# Editing a minibinder against a WXG100 family protein

A tryptophan in the loop between the target's long helices was the most distinctive residue of this site, which otherwise ran along a largely hydrophobic helical surface. The protein was a WXG100 family type VII secretion target from Prevotellaceae, and the binder was a helical minibinder of 83 residues.

Target sequence: MKQIKHLLDEMHQYVQAFNRNNQVLKDNWQDKKSEHFSDTCITIVNNTCQEYMQTVEQVQVGINSSLEQLKSMEQELNKELTAPTWAFKG

Starting binder: NVLEKLKRLINRAKRRLRRGLETAIDFLYDNEDDPEIRRSGGAKALIQEAYFIVKLIDLIAELIKEEEEEVEEEEEEERRRRR

Here is the predicted structure of the unmutated complex.
């Protein structure tokens, strides 16, 4: 299973390629339509990609925090028990 | 609650990025008759790159959803065990 960080790196690379190809198109297509495309589409893709990637990282932090909390609770229970722990739960 | 907020944030961000990419693709198709855009050849590459980004969005979102569901199931099982 690929790590989400690797997929985010790939996404960043494709967005950079998208932006480079937008610049190539803009250099060869110079009218009001080209200006509108560049101002609208480049801005939208860059802003929403930044938003998405930041959100994915926030979600990953939240998931990791929840897992760490569950691990901490389990470790604390194992430390406090003087009788067999939760072995019967299987 | 925190996990539910994170679910809403990622789904909203996903939809916004997909819509942005689709807007760019639609604009290129709507202007495909323009001689300058056809001569450039760049429109096809842009559409291809946007398509790959959409695929990555779907893959990332699926992986996150799977992780969220696993946390929720573990939390629910822990609550039931503590009753």
């Amino acid at each position: 299973m690929k790590q989400i960080k690797h997929l985010l790196d790939e996404m960043h690379q494709y967005v950079q390629a998208f932006n480079r190809n937008n610049q190539v198109l803009k250099d060869n297509w110079q009218d009001k339509k080209s200006e509108h495309f560049s101002d609208t589409c480049i801005t939208i893709v860059n802003n929403t990609c930044q938003e998405y990637m930041q959100t994915v990282e926030q979600v990953q932090v939240g998931i990791n925090s929840s897992l760490e909390q569950l691990k901490s609770m389990e470790q604390e229970l194992n430390k406090e028990l003087t009788a067999p722990t939760w072995a019967f739960k299987g | 609650n925190v996990l539910e907020k994170l679910k809403r944030l990622i789904n909203r961000a996903k939809r916004r990025l997909r819509r942005g990419l689709e807007t760019a693709i639609d604009f290129l198709y709507d202007n495909e008759d323009d001689p300058e855009i056809r001569r450039s050849g760049g429109a096809k590459a842009l559409i291809q790159e946007a398509y790959f980004i959409v695929k990555l969005i779907d893959l990332i979102a699926e992986l996150i959803k799977e992780e969220e569901e696993e946390v929720e199931e573990e939390e629910e099982e822990e609550r039931r065990r503590r009753r």

Every structure and outcome here was computed, and none was tested at the bench. A script chose the edits, all in the binder, and each mutant was built from the running best and compared with it.

## 1. Glu49Asn

Binder Glu49, in helix 3, lay against target Ala17 and Phe18 and hydrogen-bonded to Asn21 and the Phe18 backbone. Glu49Asn outperformed the starting design in silico and was carried forward. Asparagine kept the packing and the bond to target Asn21, while contacts appeared elsewhere with target Asn28, Met73 and Glu74. A short, neutral amide may have suited this uncharged patch better than a carboxylate.

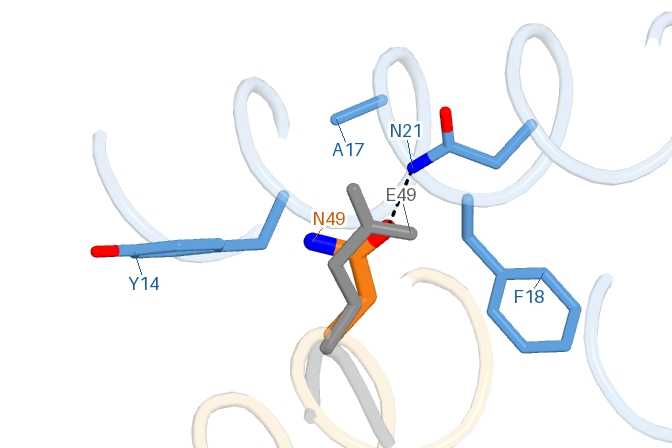
Glu49Asn, with the old side chain in gray, the new one in orange, and target Tyr14, Ala17, Phe18 and Asn21 in blue. Each close-up shows one of several predicted models, with close polar atoms joined by dashes; a bond that most other predictions lack is treated as absent in the text.

## 2. Glu74Asp

Binder Glu74, late in helix 3, only grazed target Leu67 and Leu70. Shortening it to aspartate was predicted to weaken binding greatly, and the edit was dropped. Asp74 grazed the same residues, but binder Glu78 lost target Leu70 and binder Arg81 lost target Glu74. Aspartate, a poorer helix former, may have unsettled this end of the helix.

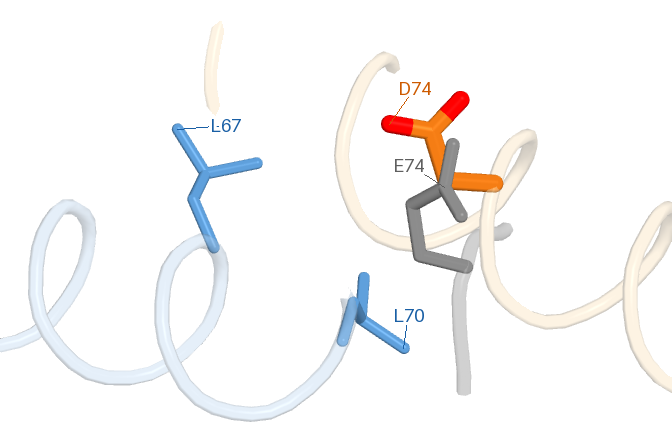
Glu74Asp beside target Leu67 and Leu70.

## 3. Ile37Val

In helix 2, binder Ile37 rested on target Leu25 and Trp29, the loop tryptophan. The Ile37Val mutant was more likely to bind, by the model, and became the running best. Valine held both contacts and binder Asn31 reached Trp29, although binder Arg81 left target Glu74. The smaller side chain perhaps let the binder settle closer around the tryptophan.

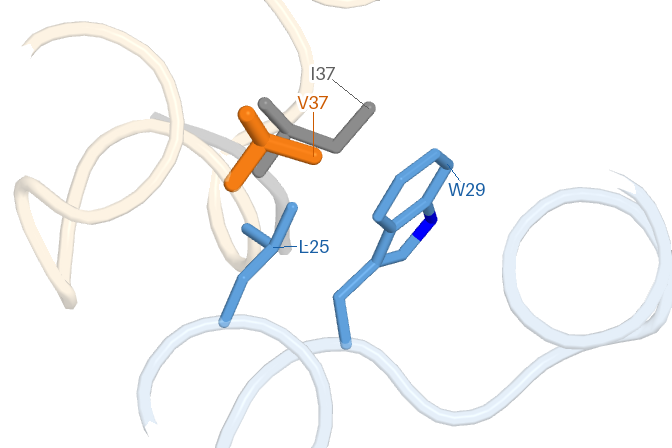
Ile37Val with target Leu25 and Trp29.

## 4. Asn31Gln, Leu46Tyr and Leu63Met

Binder Asn31, in helix 1, touched target Trp29. In helix 3, Leu46 sat among target Phe18, Asn21, Asn22, Leu25 and Phe37, and binder Leu63 met target Gln3 and Ile4. The triple mutant underperformed badly in silico and was discarded.

Gln31 stayed on the tryptophan and Met63 moved to target Leu7, but Tyr46 merely brushed target Leu25. The ring was plausibly too large for the leucine's pocket, though its effect was not isolated.

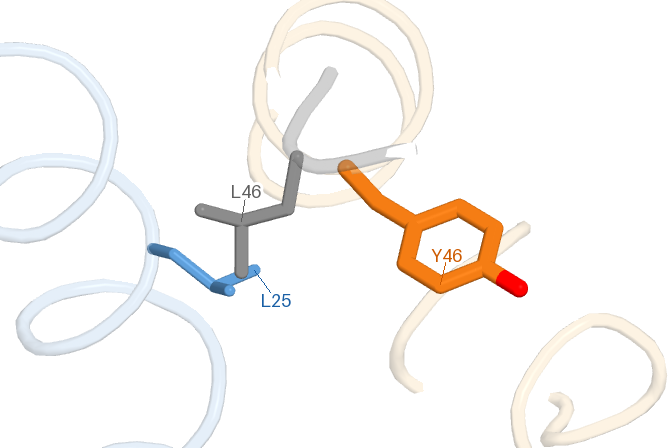
Leu46Tyr near target Leu25, with the old binder laid onto the new pose.

## 5. Phe27Tyr, Ala45Arg and Leu46Ala

Binder Phe27, in helix 1, nestled among target Trp29, Lys33, His36, Phe37 and Cys41. In helix 3, Ala45 touched target Asn21, and binder Leu46 filled the pocket just described. Together the edits were predicted to strengthen binding, and all were kept.

Tyr27 retained the ring's contacts and added a hydrogen bond to the backbone of target Lys33. Arg45 hydrogen-bonded to target Asn21, Ala46 touched only target Phe18, and binder Ala43 gained target Leu25. The added bonds or reduced crowding could have helped, but no single edit could be credited.

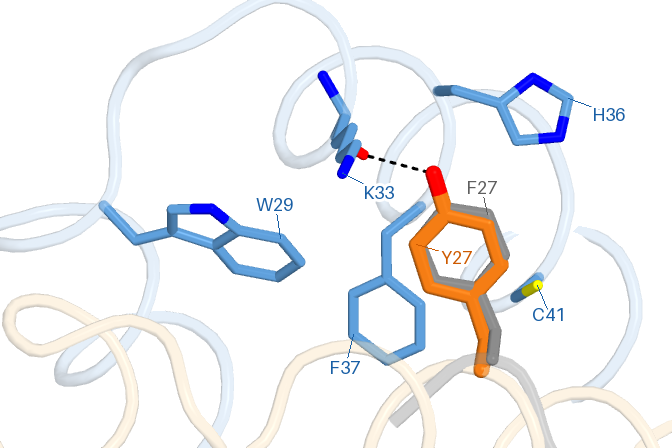
Phe27Tyr among target Trp29, Lys33, His36, Phe37 and Cys41.

## 6. Ala24Val

Binder Ala24, in helix 1, lay just within reach of target Phe18, Phe37, Cys41 and Val45. Valine made the design far less likely to bind, by the model, and was not kept. It pressed on target Phe37 and Cys41, while binder Lys14 lost target Tyr52 and binder Tyr27 lost target Lys33. The extra bulk probably wedged the helices apart.

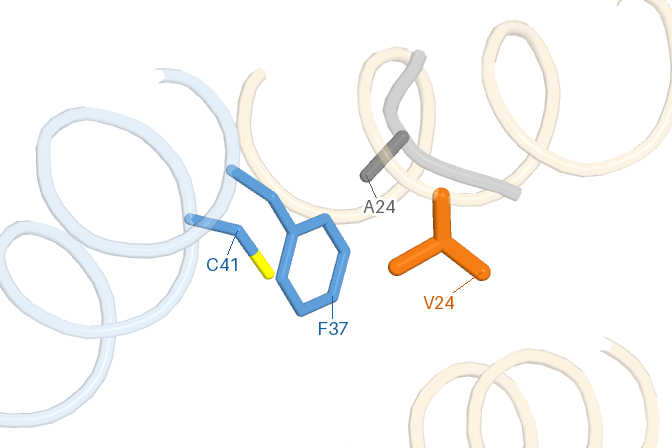
Ala24Val with target Phe37 and Cys41, the old binder overlaid on the new pose.

## 7. Ile57Trp, Ile60Val and Glu75Ile

Along binder helix 3, Ile57 touched target Tyr52; Ile60 met target Leu7, Tyr52 and Val56; and Glu75 lay against target Leu70. This combination was predicted to weaken binding sharply and was set aside.

Trp57 gained no new partner, Val60 exchanged target Leu7 for Met11, and Ile75 made no lasting contact. Resizing side chains in the hydrophobic center may have disturbed the fit, but the edits were not tested separately.

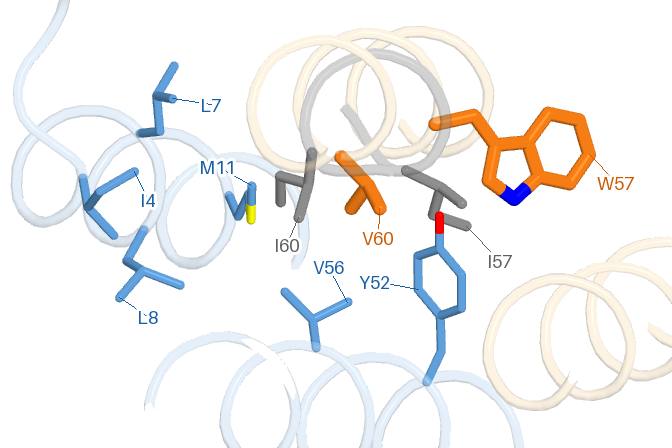
Ile60Val and Ile57Trp with target Ile4, Leu7, Leu8, Met11, Tyr52 and Val56.

## 8. Arg45Lys

Binder Arg45 leaned on target Asn21 and hydrogen-bonded to it. Arg45Lys performed about equally in silico, so arginine stayed. Lysine kept the contact without the hydrogen bond, which suggested that this bond contributed little.

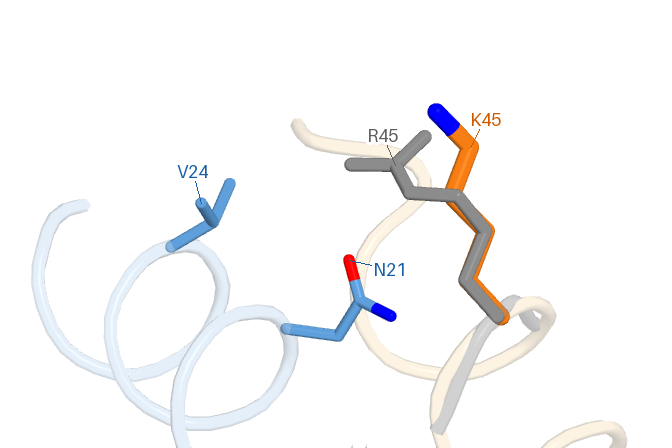
Arg45Lys beside target Asn21 and Val24.

## 9. Gly42Ala

Early in helix 3, binder Gly42 skimmed target Asn21 and Leu25. Adding a methyl group left predicted binding essentially unchanged, and glycine was retained. Ala42 made fuller contact with target Asn21, Val24 and Leu25. There seemed to be room here, but little reward for filling it.

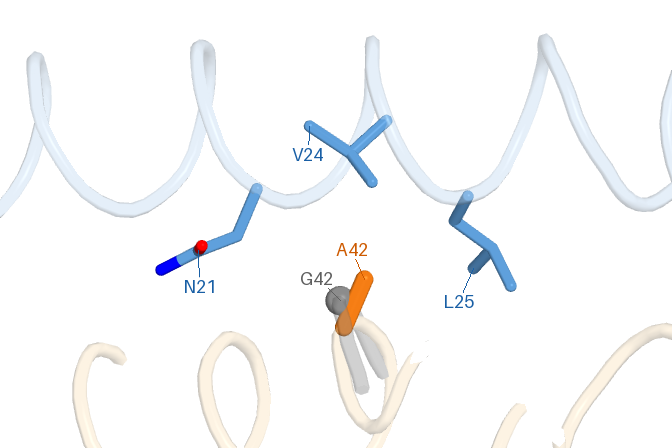
Gly42Ala with target Asn21, Val24 and Leu25.

## 10. Glu36Gln

Binder Glu36, in helix 2, lay across target Asn28 and Trp29. The glutamine mutant was about as likely to bind, by the model, and was not adopted. Gln36 kept Trp29 and traded Asn28 for a hydrogen bond to the backbone of target Gln30. The negative charge appeared dispensable.

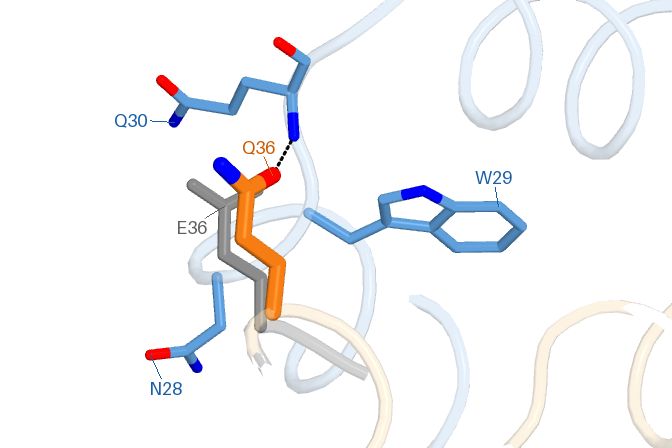
Glu36Gln with target Asn28, Trp29 and Gln30.

## 11. Phe52Leu

Binder Phe52, in helix 3, rested against target Tyr14. Phe52Leu roughly matched the running best in silico and did not replace it. Leucine covered the same tyrosine, so a hydrophobic side chain seemed sufficient without an aromatic ring.

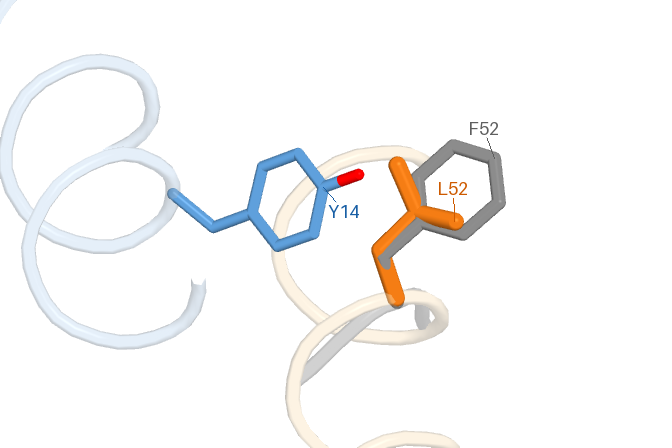
Phe52Leu next to target Tyr14.

## 12. Glu67Leu

Binder Glu67, in helix 3, hydrogen-bonded to target Gln60 and touched Ile63. Leucine was predicted to weaken binding severely and was rejected. Leu67 met target Ile4 and Val56 instead, and the pose shifted, taking binder Ile10 off target Thr55 and Val56 and binder Lys14 off target Tyr52. The polar contact may have helped hold the helices in register.

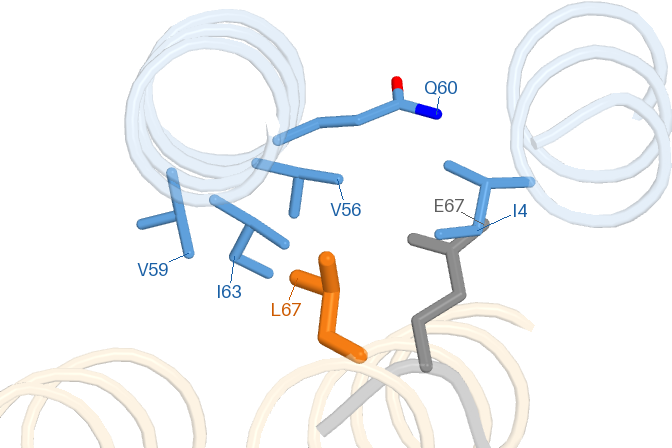
Glu67Leu with target Ile4, Val56, Val59, Gln60 and Ile63, the old binder laid onto the new pose.

## 13. Glu67Ile

The same glutamate, partner to target Gln60 and Ile63, was changed to isoleucine. This mutant underperformed by a wide margin in silico, and Glu67 remained. Ile67 touched target Val56, and the pose again shifted, with the same losses at binder Ile10 and Lys14. Similar results from two shapes pointed to the swap of polar for hydrophobic chemistry as the likely cause.

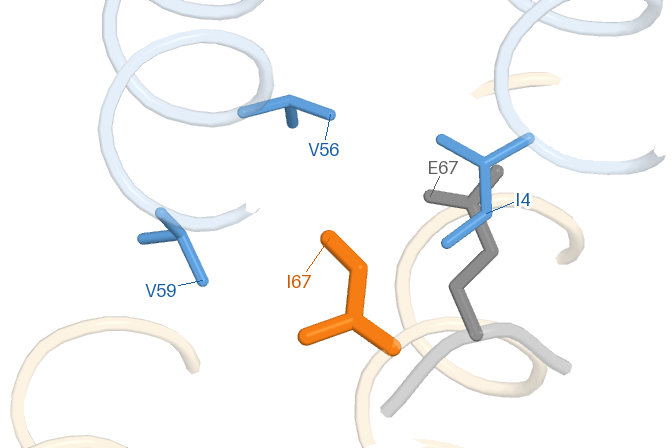
Glu67Ile with target Ile4, Val56 and Val59, the old binder overlaid on the new pose.

## 14. Ile64Leu

Binder Ile64, in helix 3, contacted target Val56. Ile64Leu made no appreciable difference to predicted binding and was not carried forward. Leucine kept Val56 and also reached target Ile4, so the position apparently accepted either branching pattern.

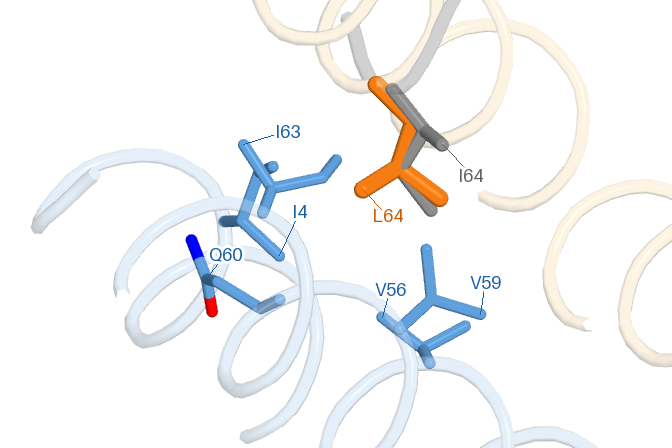
Ile64Leu with target Ile4, Val56, Val59, Gln60 and Ile63.

## 15. Leu3Ile

Binder Leu3, near the start of helix 1, had no consistent contact with the target. By the model, Leu3Ile was neither more nor less likely to bind, and leucine stayed. Isoleucine just brushed target Ile63 and Ser66, probably too lightly to matter.

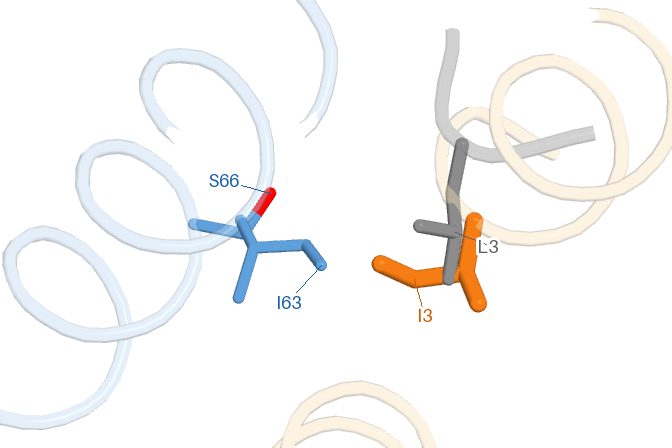
Leu3Ile near target Ile63 and Ser66.

## 16. Leu28Phe, Arg45Lys and Arg82His

Binder Leu28, in helix 1, touched target Phe37; binder Arg45 bonded to target Asn21; and Arg82, at the binder's tail, grazed target Met73. The mutant underperformed in silico and was dropped.

Phe28 lay against target Phe18 and Leu25 instead of Phe37, and neighboring binder Tyr27 lost target His36. Lys45 lost the hydrogen bond, and His82 found no stable partner. Because Arg45Lys alone had been neutral and position 82 was peripheral, the bulkier Phe28 was the likeliest cause, though unproven.

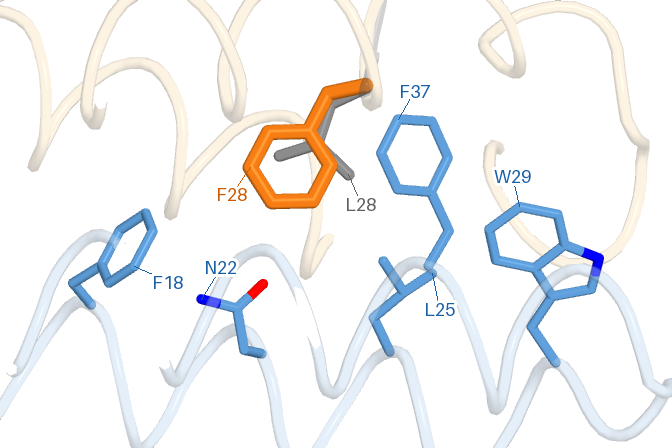
Leu28Phe among target Phe18, Asn22, Leu25, Trp29 and Phe37.

## 17. Glu36Pro

Binder Glu36, which met target Asn28 and Trp29, was replaced by proline. Predicted binding held about level, and the running best stood. Pro36 kept only the tryptophan contact. Proline is often tolerated in a helix's first turn, which may explain its small effect this early in helix 2.

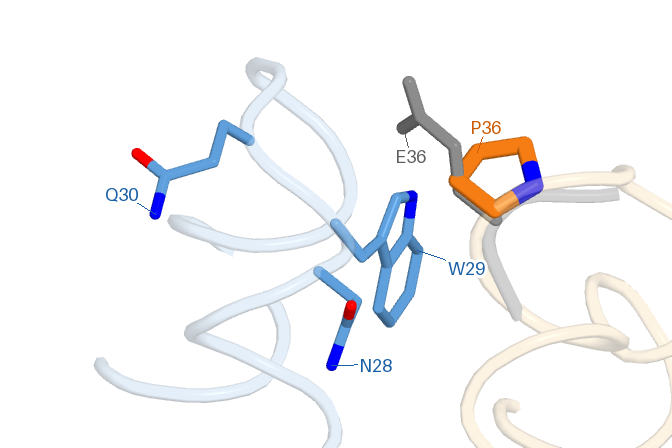
Glu36Pro beside target Asn28, Trp29 and Gln30.

## 18. Leu6Pro, Leu28Ser and Val37Ala

Binder Leu6, in helix 1, covered target Val59 and Gly62; binder Leu28 met target Phe37; and binder Val37 bridged target Leu25 and Trp29. With all three replaced, the design was much less likely to bind, by the model, and was discarded.

Pro6 kept only target Val59, Ser28 lost reliable contact, and Ala37 kept only target Trp29. Binder Lys14 and Leu17 also left target Tyr52. Proline may have distorted helix 1 while the other edits removed hydrophobic surface, but their shares could not be separated.

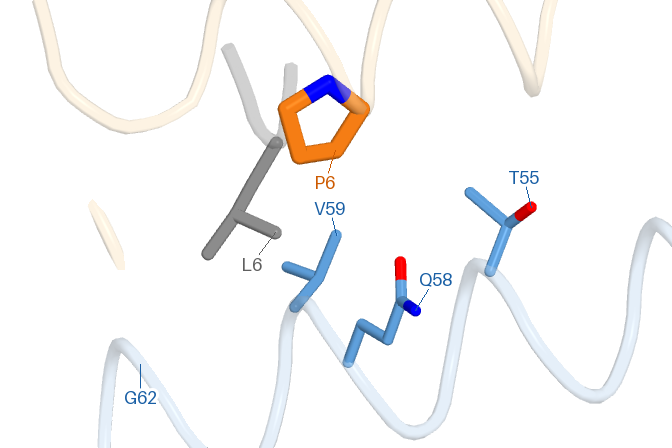
Leu6Pro with target Thr55, Gln58, Val59 and Gly62.

## 19. Ser40Thr

Binder Ser40, in helix 2, touched target Asn28. Ser40Thr was on a par with the running best in silico and was not retained. Threonine added a contact with target Val24, presumably too marginal to count.

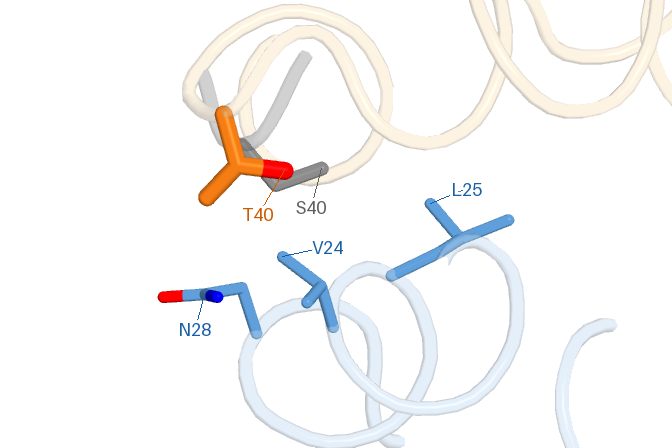
Ser40Thr with target Val24, Leu25 and Asn28.

## The overall best design

Mutant 5 was the overall best, carrying Phe27Tyr, Ile37Val, Ala45Arg, Leu46Ala and Glu49Asn. It far outperformed the starting design in silico, and its interface was predicted with confidence.

Final binder: NVLEKLKRLINRAKRRLRRGLETAIDYLYDNEDDPEVRRSGGAKRAIQNAYFIVKLIDLIAELIKEEEEEVEEEEEEERRRRR

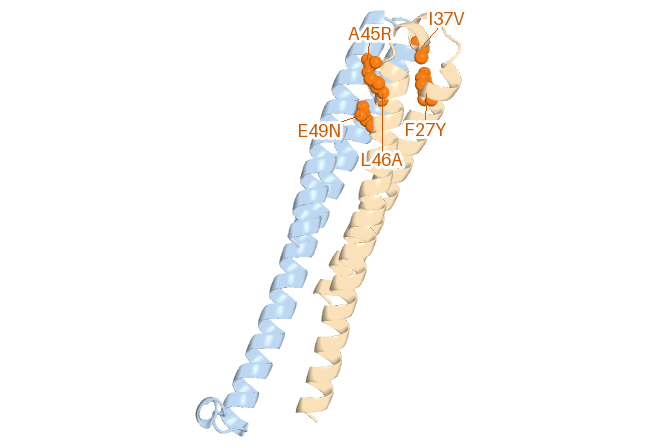
The whole final complex, with the target in pale blue, the binder in pale orange and the side chains that differ from the start as orange spheres.

## What the target wanted from a binder

The predictions favored a long hydrophobic face built from two binder helices. In helix 1, Leu6, Ile10, Ala13, Leu17 and Leu21 followed the target from Val45 to Gly62, centered on Tyr52, with a salt bridge from binder Arg16 to target Glu51 alongside. In helix 3, Phe52, Ile53, Leu56, Ile57, Ile60 and Ile64 covered target Leu7, Met11, Tyr14, Tyr52 and Val56. Many of these positions were never edited, so their roles were inferred from contacts. Leucine served equally well at 52 and 64.

Around target Trp29 and Phe37, the favored binder had tyrosine at 27, leucine at 28 and valine at 37. Near target Phe18 and Asn21, it had a neutral asparagine at 49 and small side chains at 24 and 46, although Tyr27 and Ala46 were only introduced as part of a group. Glutamate was preferred at binder 67, where it bonded to target Gln60, and over aspartate at binder 74. Binder positions 3, 36, 40 and 42 tolerated the edits tried, as did 45 when given lysine alone.

The predictions argued against extra bulk at binder 24, aliphatic side chains at 67 and aspartate at 74. With less certainty, because the edits came in groups, they also disfavored large aromatic rings at 28, 46 and 57, proline within helix 1, and trimming the hydrophobic side chains at 28 and 37 to serine and alanine.